The target is a DUF1285 domain-containing protein from Alphaproteobacteria.

Target sequence: MDSEEYYGIKILKNGTWMYNGSPITRHNLVKLFASVLKKDEAGDYWLITPYEKGRIEVEDVPFTAVELKLESSGKSQQLKFRTNLDDWVAAGRENRIRVVFDAATGEPSPYIMVRDGLEARIVRPVYYELVKIATEDEKDKGLFGVWSAGEFFGIGRAKQ

Starting minibinder: QEEEASEELRERRRELLGIMQDIARYLKDLDPHMARLVRQALRALMEELEEEEEEAEEEEEEER

Computed backbone of the complex, before any changes:
């Protein structure tokens, strides 16, 4: 936060928005601020309007994916995620699922792209729903993943 | 179709108005810095919605 404006906003790992150390509990206020949220190429987060911009802090990613629903079937299957701000995102080529595994523990950190570099952390119950529908990759034995919109997304590996 | 796209735009407009009405109930209770941020964010959204409505109207006229 050099000479640029700092707005006193911090998004916690669980998706809670803090303003000067206190949670913003008004859902529509959070939705409003999220509508002008941007991530730049350096990975920094900003609230940007035509007249000003200010830096905010984000502990991990700005959103959480809290609900999953399957739509359609077969080749047309889509996995749709609802964020904590009630936006729905269909996983696919533009909205990719990625999973990062802790090198020491193997613990997964799953994410979905929401828009413009802004991601949602997929909460543990929803990740387990993905595991229940996962299939093994034909090309990479031991890799389990999910299909959506014709794309395969690896979400975990089976152990021996 | 065109009716589905117009319906989606009307739904977005209703959602924005609902957010504005809700925030108006407590806008005066926000500290001045927060209130400024809210007003600017609302302005930005209103301008984006107006642009989308103008683009949708132009597309309908061209398709006629």
């Amino acid at each position: 936060m050099d000479s640029e404006e700092y707005y006193g906003i911090k998004i916690l790992k669980n998706g809670t928005w803090m303003y000067n150390g206190s949670p913003i509990t008004r859902h529509n206020l959070v939705k409003l601020f999220a509508s002008v949220l941007k991530k730049d190429e350096a990975g920094d987060y900003w609230l940007i309007t035509p007249y000003e911009k200010g830096r905010i802090e984000v502990e991990d990613v700005p959103f959480t994916a809290v609900e999953l629903k399957l739509e359609s079937s077969g080749k047309s299957q889509q996995l749709k995620f609802r964020t904590n701000l009630d936006d729905w995102v269909a996983a696919g080529r533009e909205n990719r699922i990625r999973v990062v595994f802790d090198a020491a523990t193997g613990e997964p950190s799953p994410y979905i792209m929401v828009r413009d570099g802004l991601e949602a952390r997929i909460v543990r119950p929803v990740y387990y729903e993905l595991v229940k529908i996962a299939t093994e990759d034909e090309k990479d034995k031991g890799l389990f993943g999910v299909w959506s919109a014709g794309e395969f997304f690896g979400i975990g590996r089976a152990k021996q | 179709q065109e009716e589905e796209a117009s319906e989606e735009l009307r739904e977005r407009r209703r959602e924005l108005l609902g957010i504005m009405q809700d925030i108006a109930r407590y806008l005066k209770d926000l500290d001045p810095h927060m209130a400024r941020l809210v007003r600017q964010a609302l302005r930005a959204l209103m301008e984006e919605l107006e642009e989308e409505e103008e683009e949708a109207e132009e597309e309908e006229e061209e398709e006629r």

All structures and effects on binding here are computed estimates, and none has been tested by experiment.

Our first trial is R43V, and its predicted effect on binding is a wash. The binder's arginine, in the second helix, lies against the target's Y51, which valine only grazes. That contact seems to contribute little, and we keep the starting design.

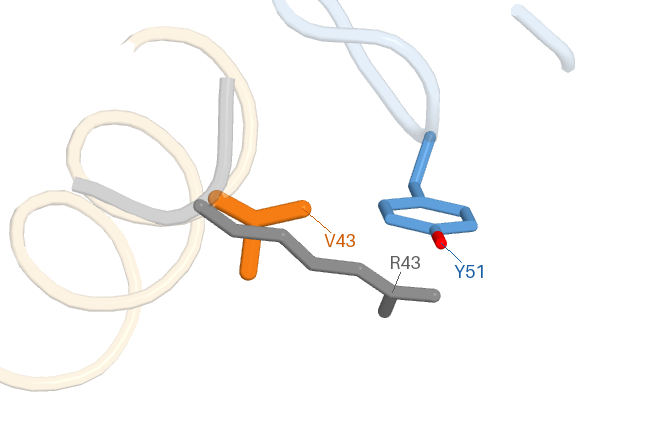
R43V beside the target's Y51, with the old side chain in gray, the new in orange and the target in blue. The close-ups each come from a single predicted structure, whose polar contacts are dashed; only those that persist from model to model count as bonds in the text.

Should we adopt I23N/A44P/L45R/E47A, the target is expected to be held far more weakly. In the first helix, I23 nestles against the target's N28, L29 and L32, whereas asparagine keeps only L29. Arginine at 45 hardly reaches the target's L32 and S35. Putting polar groups at a greasy surface and a proline in a helix could both hurt, but we can't apportion the blame.

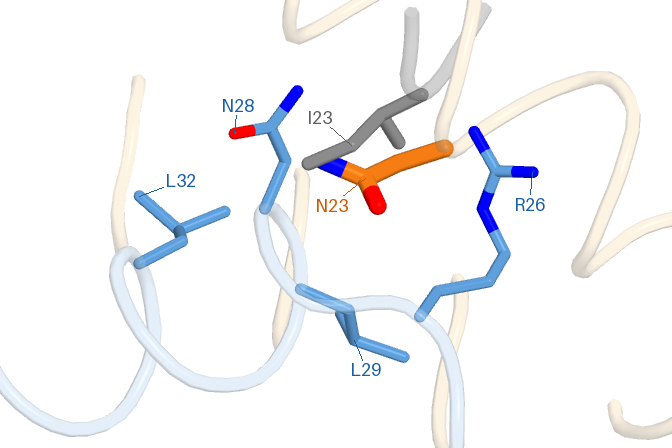
I23N with the target's R26, N28, L29 and L32.

Next, Y26S/R36H/L37T/A41I is predicted to be detrimental to binding, relative to the best design so far. Isoleucine at 41 adds contact with the target's F33, and serine at 26 hydrogen-bonds to its R26. But threonine at 37 lets go of that F33, and histidine at 36 gives up the salt bridges to the target's E5 and E52. The losses apparently outweigh the gains.

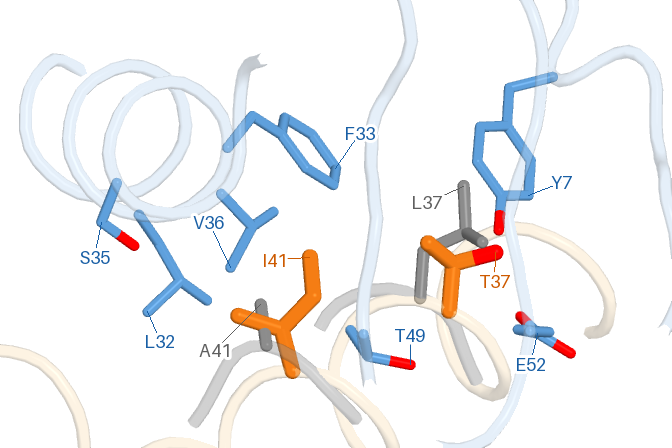
A41I and L37T with target residues including Y7, L32, F33 and V36.

Taken on its own, H33F appears to favor binding in the model. The histidine, early in the second helix, touches the target's Y7 and hydrogen-bonds to its Y19. Phenylalanine gives up that bond and rests against both tyrosines, so a nonpolar ring seems to suit this aromatic patch better. We carry H33F forward.

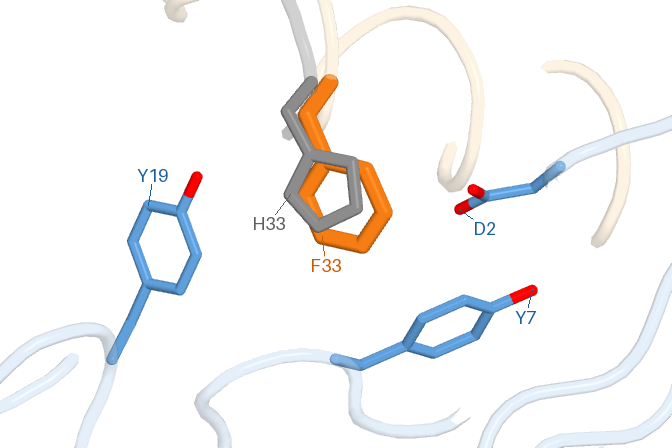
H33F with the target's D2, Y7 and Y19.

E63A yields a binder predicted to grip about as firmly as the best design so far. This position is at the far end of the second helix, where neither side chain makes lasting contact with the target. We leave the glutamate.

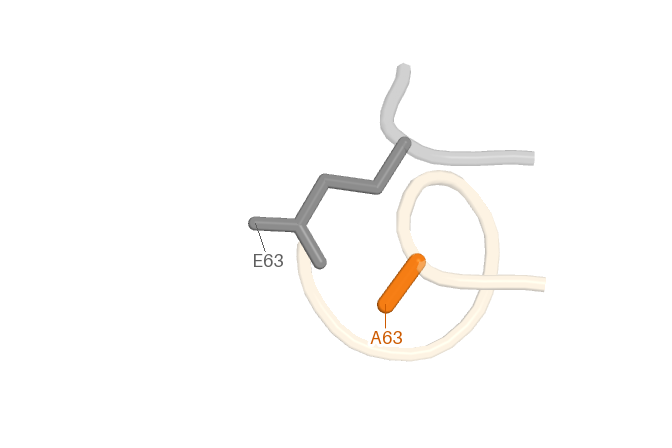
E63A, with no target residue near enough to be drawn.

The E15D/I23F/L37R/L42I variant is expected to bind much less strongly. It has no reliable modeled placement, so we can reason only from the old contacts. E15 forms a salt bridge with the target's K31, and the other positions cover its L29, L32, F33 and Y7. A shorter acid, a bulky ring or a charge in that hydrophobic area might each disturb the fit.

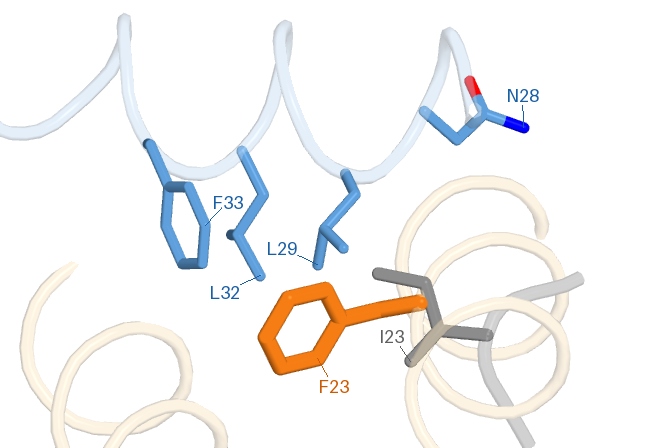
I23F laid onto the earlier design's pose, with the target's N28, L29, L32 and F33.

For L45I, the prediction is a wash. Both isomers lean on the target's S35. Small gains elsewhere come with the loss of hydrogen bonds from the binder's Q40, and we stay with leucine.

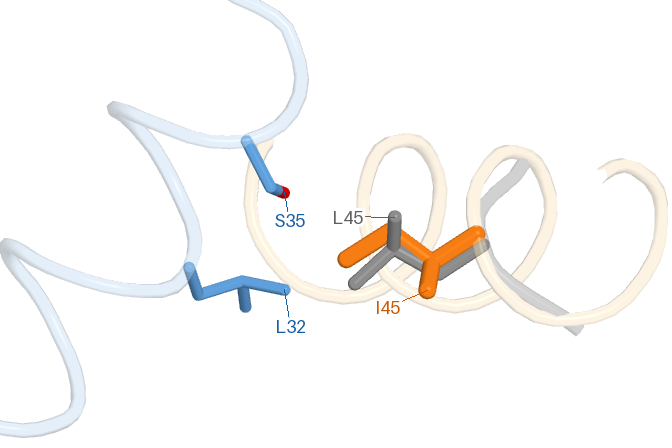
L45I with the target's L32 and S35.

With R36K/L37D/R43Y/E47D, we expect the target to be held far more weakly. No convincing complex emerges. One suspect is aspartate at 37, which puts a charge where leucine meets the target's Y7 and F33, though the residues that engage its E52 and Y51 change too.

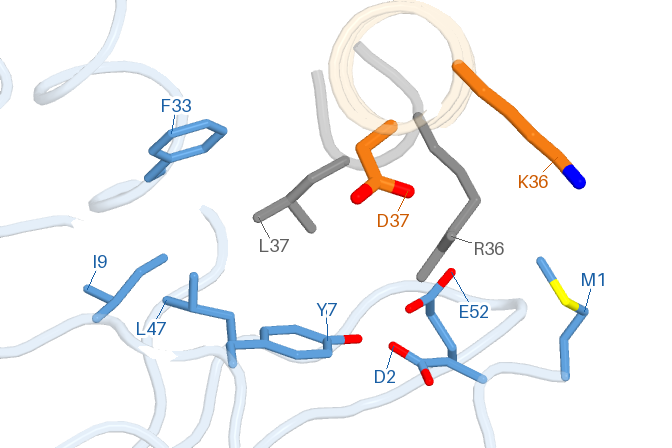
L37D and R36K laid onto the earlier design's pose, with target residues including Y7, F33 and E52.

Now I19V/V38A/Q40H/R43V, which is computed to be roughly neutral for binding. Valine at 19 still meets the target's N28, while alanine at 38 largely withdraws from its L32 and F33. Histidine at 40 keeps the hydrogen bond to the target's E52, loses the one to T49 and reaches Y51. The binder's F33 and M34 also pick up the target's I9 and I24, respectively. The trades seem to cancel, and we don't keep the set.

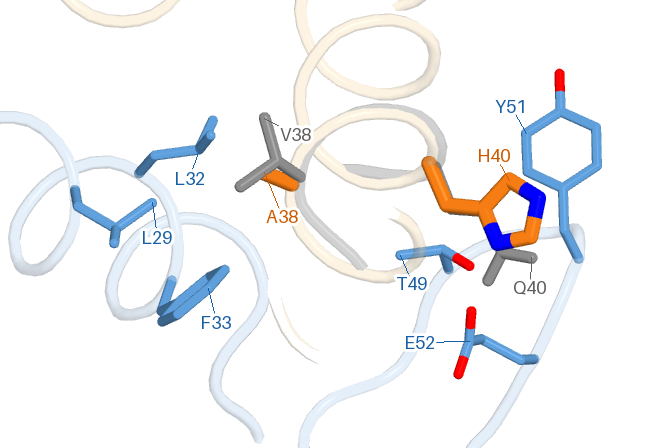
Q40H and V38A with target residues including L32, F33, Y51 and E52.

Taken together, D31E/L37H/L42K/L45Y appears to strongly disfavor binding in the model. The binder finds no dependable position. L37 and L42 had covered the target's F33 and L32, so more polar replacements are a plausible cause, but neither is tested alone.

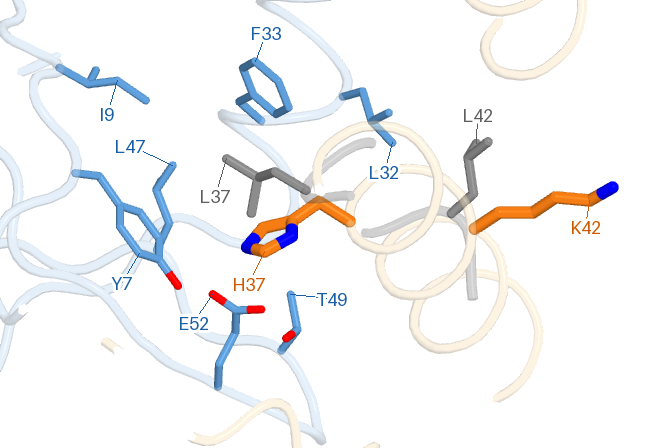
L37H and L42K laid onto the earlier design's pose, with target residues including Y7, L32 and F33.

R36L/V38L/L42V/A44R yields a binder expected to grip far less firmly. Its placement is uncertain too. Leucine at 36 cannot form a salt bridge with the target's E52, the side chains facing its L32 are reshaped, and arginine replaces a small alanine beside its P50. Crowding is one possible explanation.

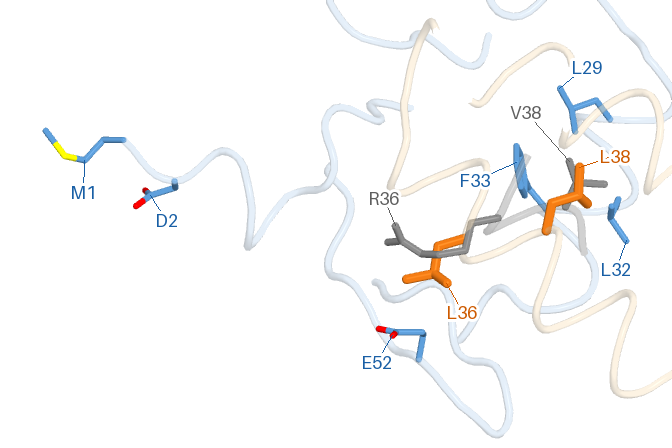
R36L and V38L with target residues including L32, F33 and E52.

The M34F variant is predicted to bind less strongly. Methionine, in the second helix, fits among the target's Y19, L29 and F33, and phenylalanine keeps those and adds I24. However, the binder's V38 loses the target's L32, and its Q40 loses T49. The rigid ring may be nudging the helix out of place.

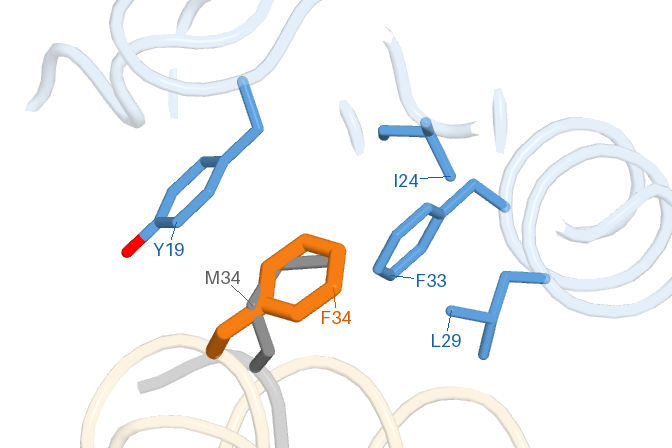
M34F with the target's Y19, I24, L29 and F33.

For L30W/F33Y/R36Y/A41M, the forecast is a large impairment. Tryptophan in the binder's loop settles on the target's L29, and methionine at 41 reaches further, to its F33, L47 and T49. But tyrosine at 33 leaves the target's Y19 and hydrogen-bonds to E5, and the salt bridge from 36 disappears. The binder's L37 also slips off the target's F33, suggesting that the added bulk disrupts the existing fit.

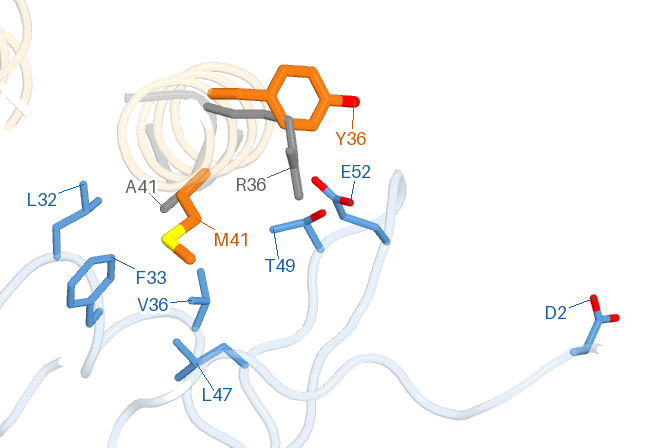
A41M and R36Y with target residues including F33, V36, L47 and E52.

If we adopt R36Q, the target should be held about equally tightly in the model. Glutamine scarcely reaches the target's E52, so the salt bridge goes, yet little seems to depend on it. That makes the bridge a poor explanation for the earlier setbacks involving position 36. We retain arginine.

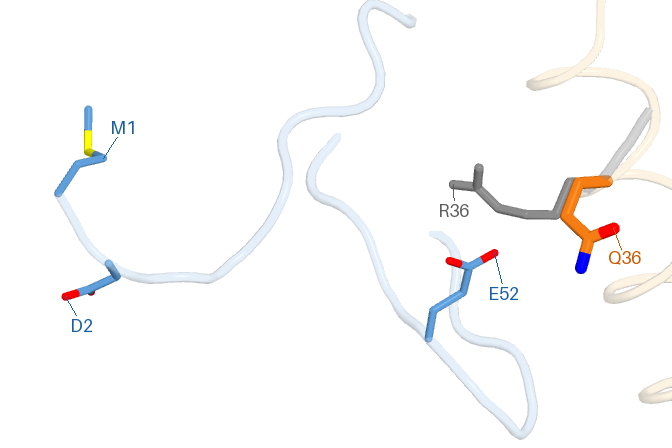
R36Q with the target's M1, D2 and E52.

D31Q is expected to be roughly neutral for binding, compared with the best design so far. This loop residue loses its hydrogen bond to the target's Y19 but stays against the ring. The bond appears dispensable, or offset by small gains nearby, and aspartate stays.

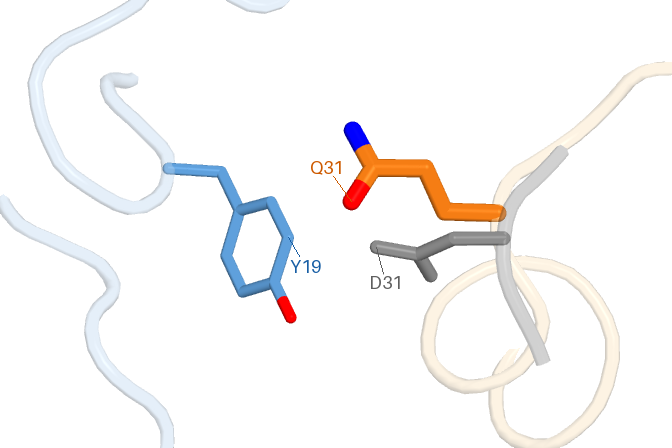
D31Q with the target's Y19.

As a set, I19V/V38A/Q40H/L42Y appears to favor binding in the model. V19 stays on the target's N28, A38 draws back from its L32 and F33, and H40 touches Y51 and hydrogen-bonds to E52. We saw these three in a neutral trial alongside R43V. This time R43 remains, and tyrosine replaces leucine at 42, still against the target's L32. The broader ring may cover that leucine better, but the contacts don't show why, and L42Y is never tried alone. We carry all four forward.

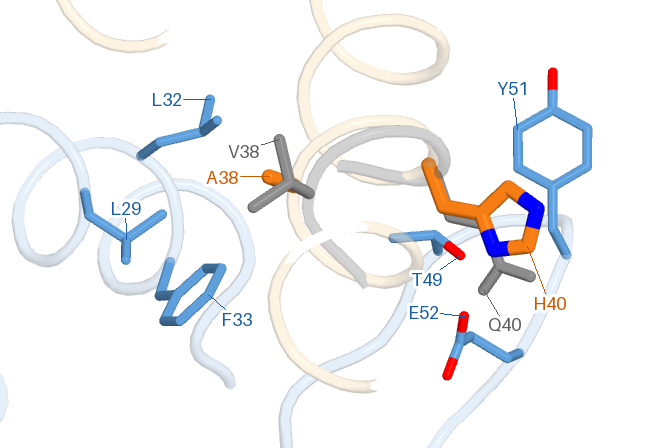
Q40H and V38A with target residues including L32, F33, Y51 and E52.

Y26M yields a binder predicted to grip far less firmly than this new best design. Methionine still touches the target's R26, but it lacks the aromatic face that can stack with an arginine. The binder's E15 also loses its salt bridge to the target's K31, and D22 and I23 lose packing against N28. The tyrosine may therefore steady the whole first helix on the target.

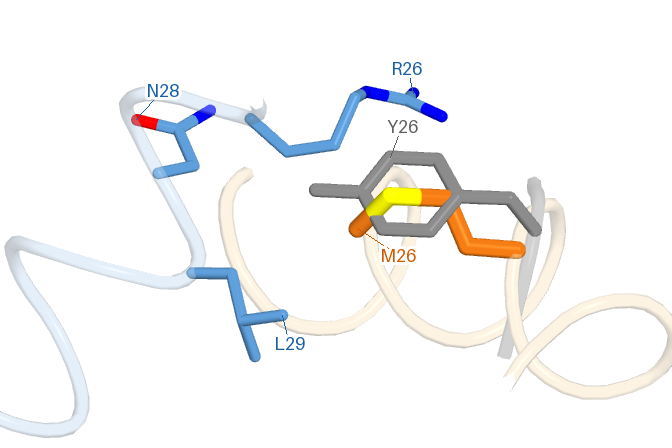
Y26M with the target's R26, N28 and L29.

The I23N/D31M/R43Y/A44S variant is predicted to bind much less strongly. No trustworthy arrangement is found. Asparagine again replaces the isoleucine that covers the target's L29 and L32, a reasonable suspect, although contacts with its Y19, Y51 and P50 are at stake as well.

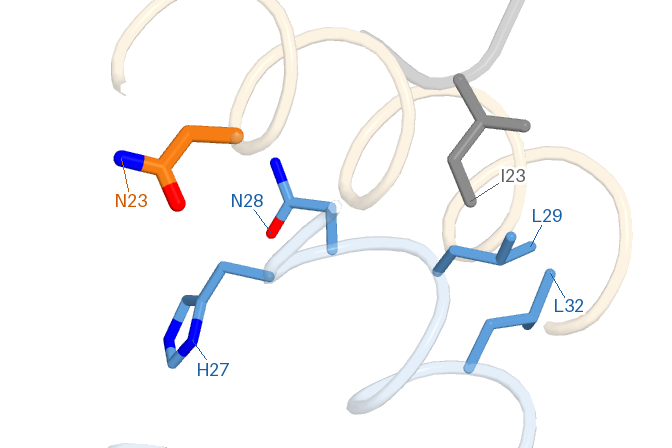
I23N laid onto the earlier design's pose, with the target's H27, N28, L29 and L32.

The best design overall carries I19V/H33F/V38A/Q40H/L42Y. It is predicted to bind better than the start, with a confidently modeled interface.

Final sequence: QEEEASEELRERRRELLGVMQDIARYLKDLDPFMARLARHAYRALMEELEEEEEEAEEEEEEER

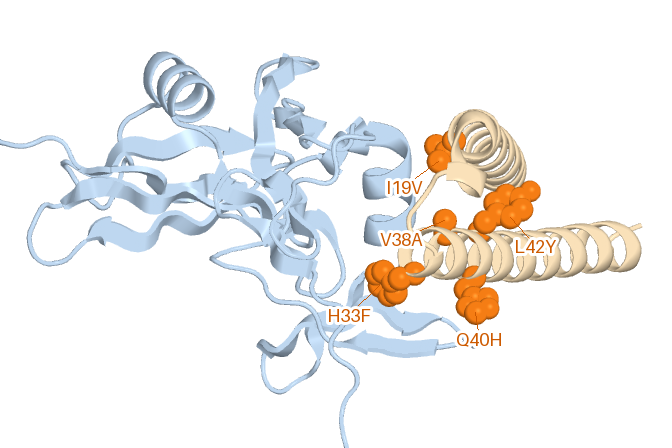
The final complex, with the target in pale blue, the binder in pale orange and the side chains that differ from the start as orange spheres.

So what does this target want? The predictions favor nonpolar cover for its L29, L32, F33 and V36, supplied by the binder's I23, M34, L37, A41 and Y42. The clearest evidence comes from single changes: phenylalanine over histidine at 33, against the target's Y7 and Y19; flexible methionine over phenylalanine at 34; and tyrosine over methionine at 26, against the target's R26.

Around that core, the binder's E15 pairs with the target's K31, D22 with N28, and H40 with E52. Other polar contacts look negotiable, since positions 31, 36 and 43 each tolerate a substitution with little predicted effect.

The predictions argue against polar or charged residues at 23 and 37, and against extra bulk at 41, though that evidence comes only from combined changes. They favor a side chain that fits without displacing its neighbors over one that simply touches more of the target.